# Reading a minibinder's interface with Ribonuclease Z

The target is Ribonuclease Z from Flavobacteriales, possibly a single domain: MKVDQKGHTTIIKDTQNNVEAFVGKITNEYHAFQGQNLILDMSHDKSLSNKDLVHFKELAKTHKKAKKSMIIVSDAVDFDKVPNYLNVVPSVLEAHDMIEMDEIERDLGF

Our starting minibinder has 78 residues: MKKYKILKILKITKPDGKKYLLYVLVPLGVDVKDKNYKFYVVSERAAKEGNLRPKKQIKIPSDKVKIEELGEIEVEVQ

This is the structural model for those sequences.
Amino acid sequence: MKVDQKGHTTIIKDTQNNVEAFVGKITNEYHAFQGQNLILDMSHDKSLSNKDLVHFKELAKTHKKAKKSMIIVSDAVDFDKVPNYLNVVPSVLEAHDMIEMDEIERDLGF
Amino acid sequence: MKKYKILKILKITKPDGKKYLLYVLVPLGVDVKDKNYKFYVVSERAAKEGNLRPKKQIKIPSDKVKIEELGEIEVEVQ
């Protein structure tokens, strides 16, 4: 997995096409990420399915409690079937746009 | 079914003077000052491209902020 930090946002890219291992590594190091907005880039895994998204469930719950954004990047899933506890977008550029809107919403008091 | 929506450009001003631009999809008959309605919002880039993904739903706290309608863009959804 590759880690890149841009301002208050950390981009973590899966490089091994293994969503369970990817989530496991992030979970084991979570204290380093808890204060950041997270872009979890799964774009290297062209076979990622909607079933695979369940692996993110507990990490998403934890990061929501930290009041920071967690956005998954994939163009391989059916966006209409993404669970409501996740935000999935097709590119890193769109992930940054989503984080901007999340920050506006948080600042407006929701 | 294809539906056309109005994408409104809203200027939001907080009491401390901080300002935001929001691009919101407004169904016919919905008031942008309805603080209980969840509006779909898009980024400026997405609005200019006609790309309504990603979409995020936001309640606008119209009882706590100033809302000015700056304009609107007609968009096709679907």
């Amino acid at each position: 997995m590759k880690v890149d930090q841009k301002g208050h946002t950390t981009i973590i890219k899966d490089t091994q096409n293994n969503v369970e291992a990817f989530v496991g590594k992030i979970t084991n190091e979570y204290h380093a990420f808890q204060g950041q907005n997270l872009i979890l880039d799964m774009s290297h895994d062209k076979s990622l399915s909607n079933k695979d998204l369940v692996h993110f469930k507990e990490l998403a719950k934890t990061h929501k409690k930290a009041k920071k954004s967690m956005i998954i990047v994939s163009d391989a899933v059916d966006f209409d079937k993404v669970p409501n506890y996740l935000n999935v977008v097709p590119s890193v550029l769109e992930a940054h746009d989503m984080i901007e809107m999340d920050e506006i919403e948080r600042d407006l008091g929701f | 079914m294809k539906k056309y929506k109005i994408l409104k450009i809203l200027k939001i001003t907080k009491p401390d003077g901080k300002k935001y631009l929001l691009y919101v999809l407004v169904p016919l008959g919905v008031d942008v000052k309805d603080k209980n309605y969840k509006f779909y919002v898009v980024s400026e880039r997405a609005a200019k491209e006609g790309n309504l993904r990603p979409k995020k739903q936001i309640k606008i706290p119209s009882d706590k902020v100033k809302i000015e309608e700056l304009g609107e863009i007609e968009v096709e959804v679907q």

The site centers on a target helix that mixes acidic residues (Glu94, Asp97, Glu100, Asp102, Glu105, Asp107) with hydrophobic ones (Leu93, Met98, Met101, Ile104, Leu108), followed by a loop bearing Phe110. Every residue we name from 79 upward is the target's, and lower numbers are the binder's.

All structures and binding effects here are computed, not measured. Each step mutates the parent sequence, meaning the best design so far, and only improvements carry forward.

## 1. Lys14 to Arg, Val41 to Glu

Lys14, in the first strand, salt-bridges Asp107 and touches Leu108, while Val41, in the third, grazes Met101. Should this variant keep, gain or lose binding?

It likely loses binding. Arg14 drops the salt bridge, and Glu41 sits near Glu105, suggesting repulsion. Either could be responsible.

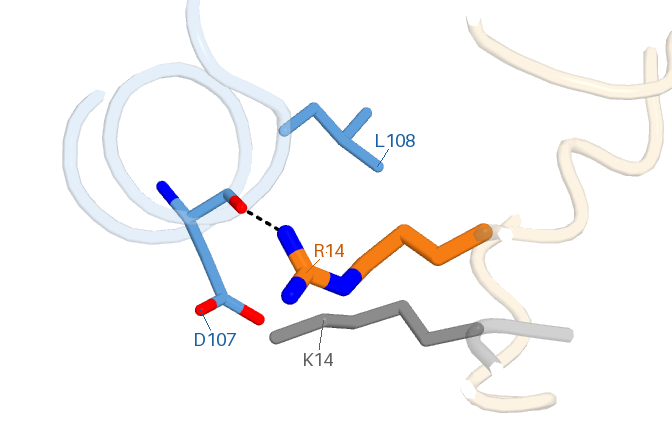
Lys14 to Arg beside Asp107 and Leu108, with the old side chain gray, the new orange and target residues blue. Here and below, any dashes link polar atoms that lie close in one sampled model; the text goes by what most predictions agree on, which may be fewer bonds.

## 2. Tyr20 to Phe, Lys56 to Glu

Tyr20, in the second strand, hydrogen-bonds to Asp107, and Lys56, in the fourth, pairs with Asp102 and Glu105. Is predicted binding increased, decreased or unchanged?

Sharply decreased, with no reliable pose. Charge reversal beside two acids is a plausible cause, although a hydroxyl disappears too.

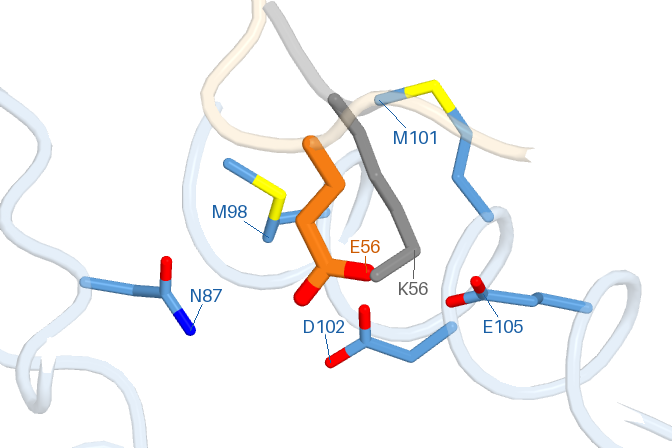
Lys56 to Glu, overlaid on the parent's pose, near target Asp102 and Glu105.

## 3. Val42 to Ala, Ile60 to Val

These strand residues only brush Met101 and Phe110, respectively. Is trimming both tolerated?

No, predicted affinity falls, and the binder's placement becomes uncertain. Such faint contacts do not explain the loss.

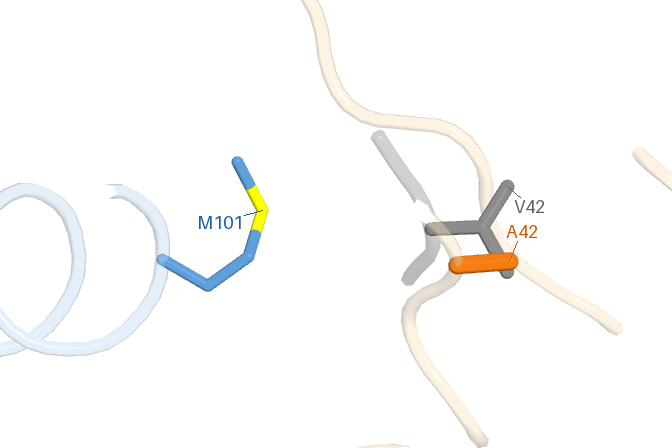
Val42 to Ala near target Met101.

## 4. Lys14 to Leu, Leu22 to Pro

Lys14 holds Asp107, and Leu22, in the second strand, rests against Ile104. What do you expect of binding?

A large predicted loss, without a dependable pose. Proline may disrupt the strand, but Lys14's charge vanishes at the same time.

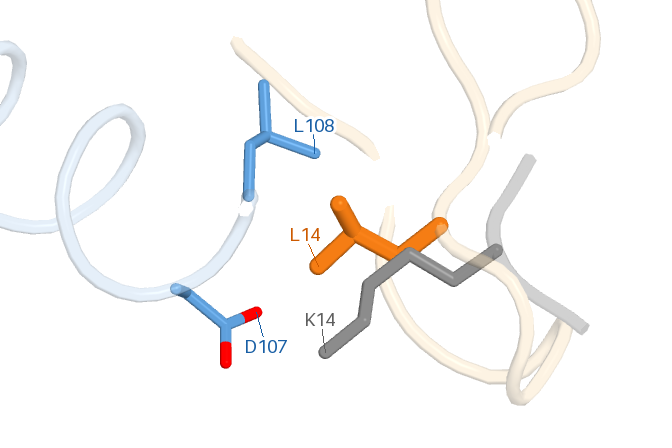
Lys14 to Leu, overlaid on the parent's pose, beside target Asp107 and Leu108.

## 5. Ala46 to Leu, Pro54 to Thr

Helical Ala46 has no lasting target contact, while loop residue Pro54 meets Val89 and Glu94. How would you classify the effect?

Predicted binding increases, and both mutations enter the parent sequence. Leu46 reaches Asp97, while Thr54 hydrogen-bonds to Glu94 and touches Met98. Either addition may help.

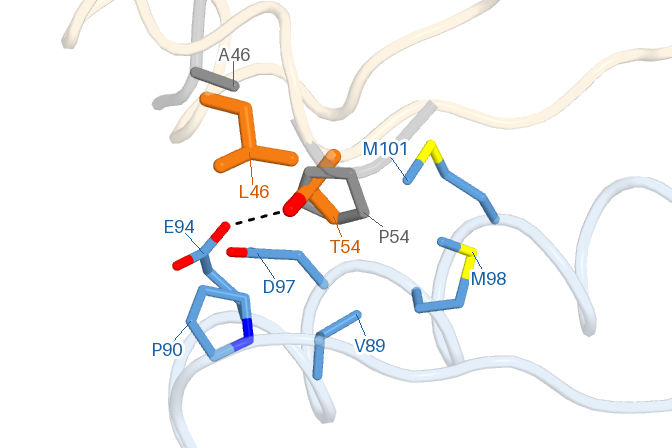
Pro54 to Thr and Ala46 to Leu near target Glu94, Asp97 and Met98.

## 6. Tyr20 to Phe, Val42 to Ile

Tyr20 lies against Ile104 and Leu108 while bonding to Asp107, and Val42 skims Met101. Does affinity survive these mutations?

No, it drops in the prediction. Phe20 loses steady contact, and binder Lys18 loses its salt bridge to Asp107. Ile42 still skims Met101, so suspicion falls on the missing hydroxyl, without proof.

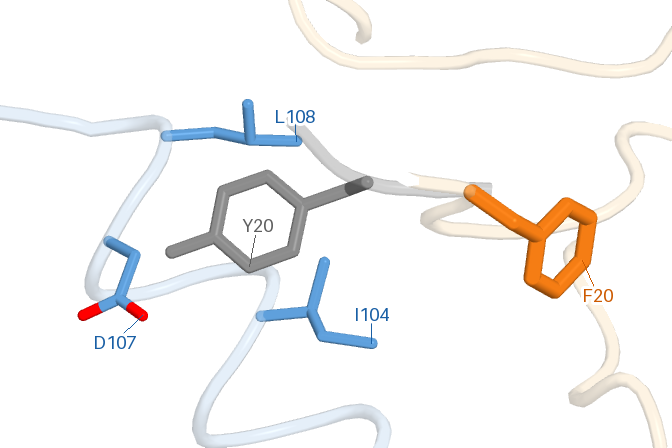
Tyr20 to Phe beside target Ile104, Asp107 and Leu108.

## 7. Val41 to Asn, Lys55 to Thr

Val41 grazes Met101, and loop residue Lys55 grazes Met98 and Met101. Will binding be kept, gained or lost?

Some is likely lost. Asn41 meets Met101, perhaps a poor partner for an amide, and Thr54 no longer nestles against Glu94.

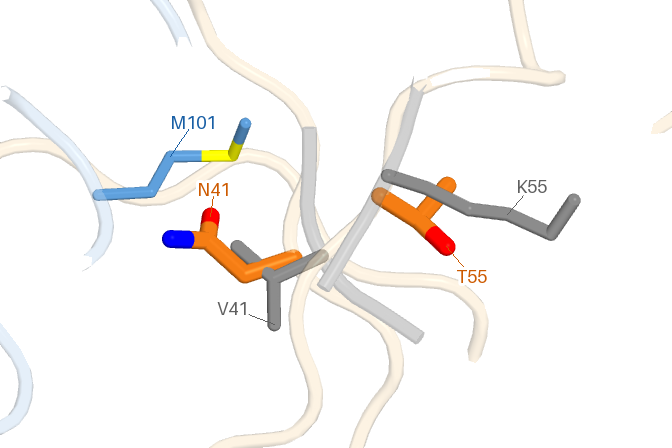
Lys55 to Thr and Val41 to Asn near target Met101.

## 8. Leu46 to Met

Leu46 leans on Asp97. Does methionine raise binding, lower it or leave it alone?

It lowers predicted binding. Met46 touches the same residue, so the contacts offer no explanation, though greater flexibility may carry a cost.

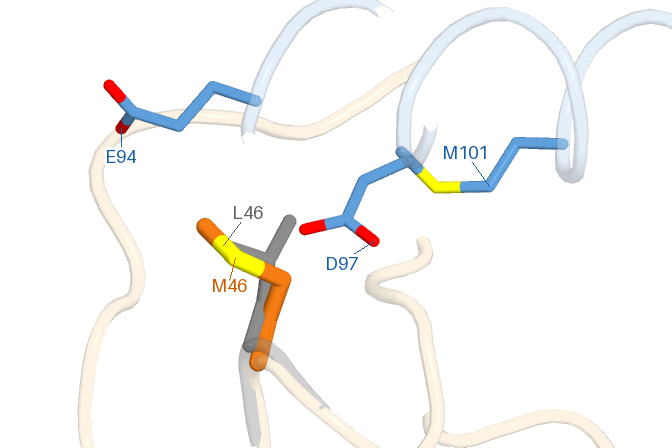
Leu46 to Met near target Glu94, Asp97 and Met101.

## 9. Ser43 to Met

Ser43, in a loop, hydrogen-bonds to Asp97. Is methionine tolerated here?

No, modelled affinity declines. Met43 touches Asp97, Glu100 and Met101, but broader contact apparently cannot replace the hydrogen bond.

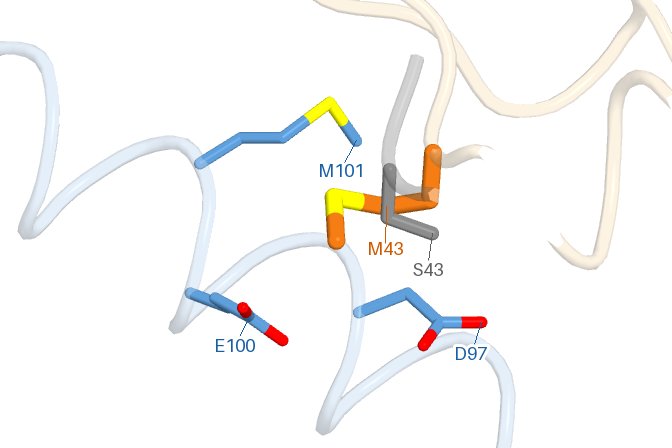
Ser43 to Met beside target Asp97, Glu100 and Met101.

## 10. Ser43 to Glu, Lys59 to Leu

Ser43 bonds to Asp97, and Lys59, in the fourth strand, lies against Phe110. Would you expect a gain, a loss or neither?

A loss is predicted. Leu59 retains Phe110, but Glu43 gives up the hydrogen bond and probably repels Asp97 and Glu100.

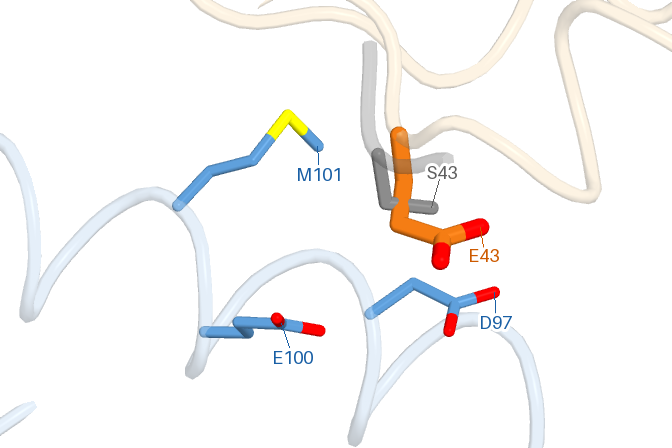
Ser43 to Glu beside target Asp97, Glu100 and Met101.

## 11. Lys14 to Ala, Tyr20 to His

Both original residues bond to Asp107 and touch Leu108. Is binding increased, decreased or unchanged?

About unchanged in the prediction, so the parent sequence stays. Ala14 hardly reaches Asp107, but His20 preserves a hydrogen bond to it, and binder Ile12 picks up Leu108, which may compensate.

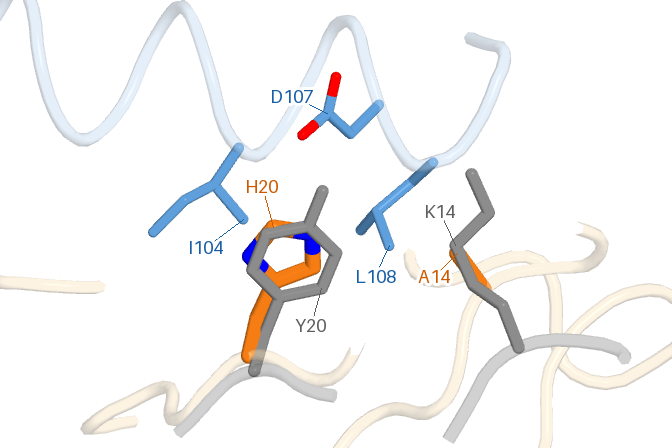
Tyr20 to His and Lys14 to Ala beside target Ile104, Asp107 and Leu108.

## 12. Asn36 to Val, Lys59 to Arg

Asn36, in the third strand, has no regular target partner, while Lys59 touches Phe110. Is this pair of mutations tolerated?

Yes, predicted affinity even improves, and both are kept. Val36 joins Arg59 against Phe110, and Arg59 engages Glu105 through a backbone hydrogen bond and a salt bridge, as Lys56 releases it. Either mutation could supply the gain.

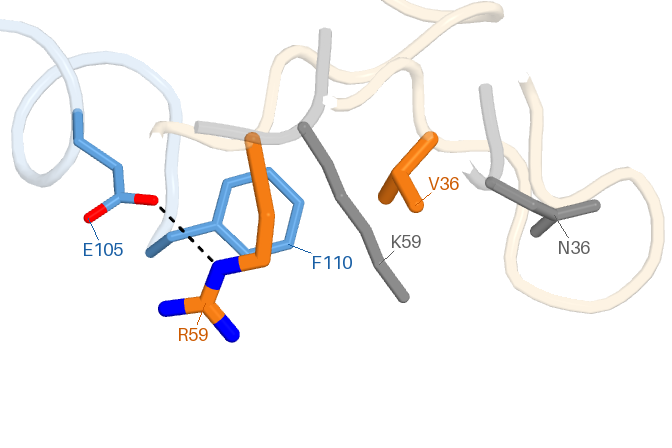
Lys59 to Arg and Asn36 to Val beside target Glu105 and Phe110.

## 13. Val26 to Glu

Val26, in the second strand, makes no persistent target contact. Should glutamate keep, gain or lose binding?

It likely gains binding, and joins the parent sequence. Glu26 has no steady contact either. Lys56 regains Glu105 and Thr54 settles against Met98, but the contacts do not reveal why, so the effect is presumably indirect.

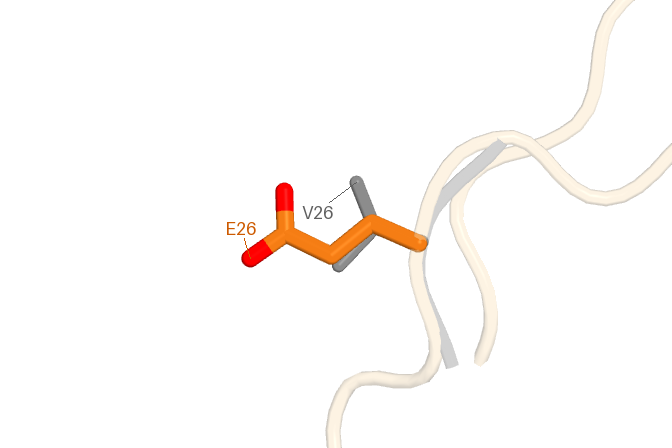
Val26 to Glu, with no target residue close enough to draw.

## 14. Val41 to Gly, Thr54 to Ile

Val41 now rests on Met101, and Thr54 hydrogen-bonds to Glu94. Which way, if any, does binding move?

Down, by prediction. Gly41 scarcely reaches Met101, and Ile54 trades Glu94 for Val89 and Pro90. Several bonds to Asp97 and Asp107 also vanish, suggesting a wider shift.

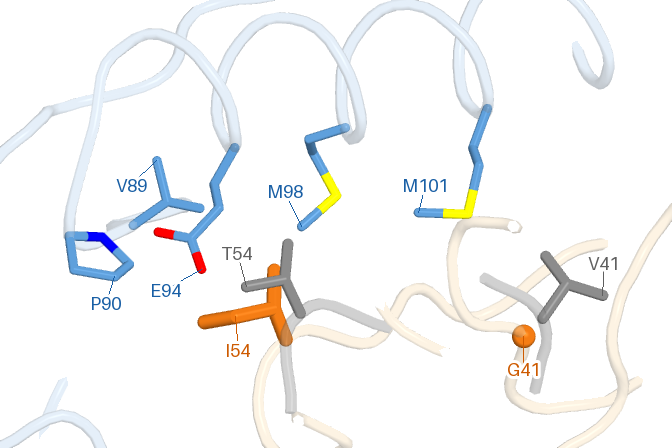
Thr54 to Ile and Val41 to Gly near target Val89, Pro90, Glu94 and Met101.

## 15. Lys38 to Arg

Lys38, in the third strand, lacks a steady target partner. Is arginine tolerated?

Yes, with predicted affinity about the same, so it is not adopted. Arg38 keeps the charge and finds no partner, which probably explains the indifference.

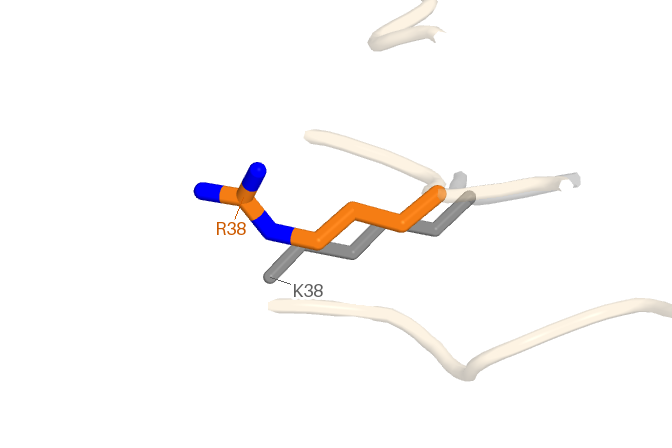
Lys38 to Arg, with no target residue within drawing range.

## 16. Tyr20 to Phe

Tyr20 still bonds to Asp107 and touches Ile104 and Leu108. What should removing only its hydroxyl do?

Binding likely weakens. Phe20 retains both hydrophobic neighbors but loses Asp107, as do bonds from Lys14 and Lys18. The hydroxyl appears to organize this polar cluster.

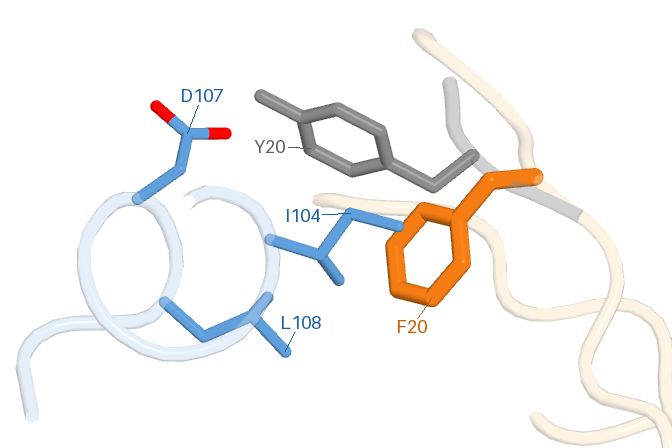
Tyr20 to Phe near target Ile104, Asp107 and Leu108.

## 17. Gln57 to Ile

Gln57, in the fourth strand, just brushes Glu105. Is binding increased, decreased or unchanged?

Essentially unchanged in the model, and the parent sequence stands. Ile57 is equally peripheral, suggesting this side chain contributes little.

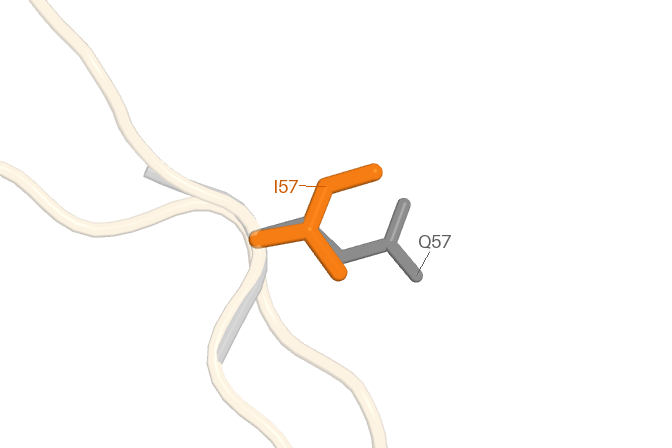
Gln57 to Ile, with no target residue near enough to show.

## 18. Arg53 to Leu, Thr54 to Arg

Loop residue Arg53 currently has no stable target contact, while Thr54 engages Glu94 and Met98. Can affinity withstand both mutations?

No, the predicted loss is large. Arg54 salt-bridges Glu94, yet Leu22, Val41 and Leu46 all lose their packing against the target. The longer side chain may displace the binder, though Leu53 could contribute.

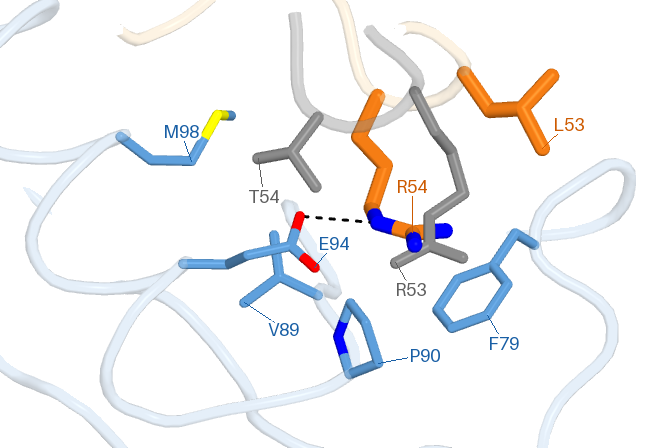
Thr54 to Arg and Arg53 to Leu near target Phe79, Pro90, Glu94 and Met98.

## 19. Val42 to Phe, Lys55 to Met

Val42 skims Met101, and Lys55 skims Met98. Do you expect binding to hold, rise or fall?

It is predicted to fall steeply. Both contacts remain faint, and Lys56 loses its bridge to Glu105. That hardly explains so large a drop, though bulky Phe42 might strain the fold.

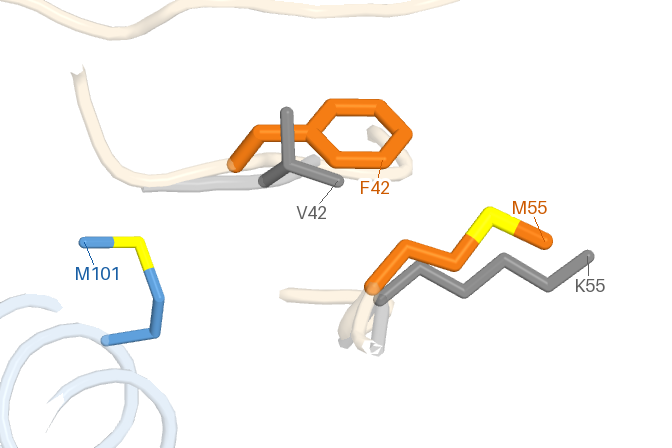
Val42 to Phe and Lys55 to Met near target Met101.

## What the predictions favor

The best design combines Val26 to Glu, Asn36 to Val, Ala46 to Leu, Pro54 to Thr and Lys59 to Arg. It is predicted to bind far better than the start, with a confidently modelled interface.

Its sequence is: MKKYKILKILKITKPDGKKYLLYVLEPLGVDVKDKVYKFYVVSERLAKEGNLRTKKQIRIPSDKVKIEELGEIEVEVQ

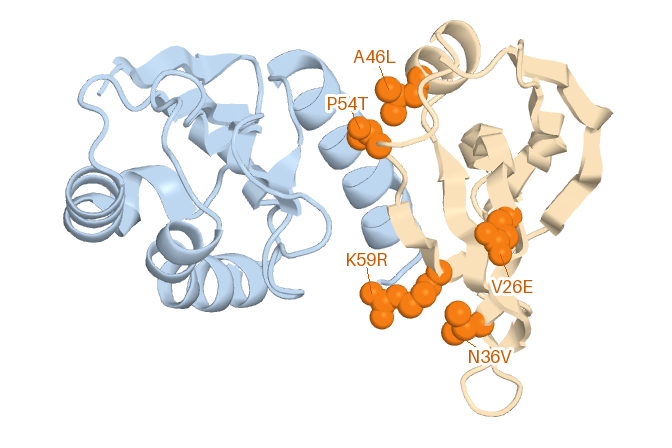
The final complex, with the target pale blue, the binder pale orange and mutated side chains as orange spheres.

So what does this target want? The predictions favor hydrogen-bond donors facing its acids: Tyr20 at Asp107, Ser43 at Asp97 and Thr54 at Glu94. Histidine also serves at position 20, at least alongside Ala14. Positive side chains complete the pattern, with Lys14 and Lys18 at Asp107, Arg45 at Asp97, Lys56 at Asp102 and Glu105, and Arg59 at Glu105.

The favored design also places nonpolar Ile12, Leu22, Val36 and Val41 against Leu108, Ile104, Phe110 and Met101, respectively. Leucine is preferred to methionine at 46, and glutamate to valine at 26, away from the interface.

The predictions discourage losing the donors at 20 and 43. Less certainly, because those mutations come in pairs, they also disfavor acids facing the target's acids, proline at 22, isoleucine or arginine at 54, and replacing the valines at 41 and 42.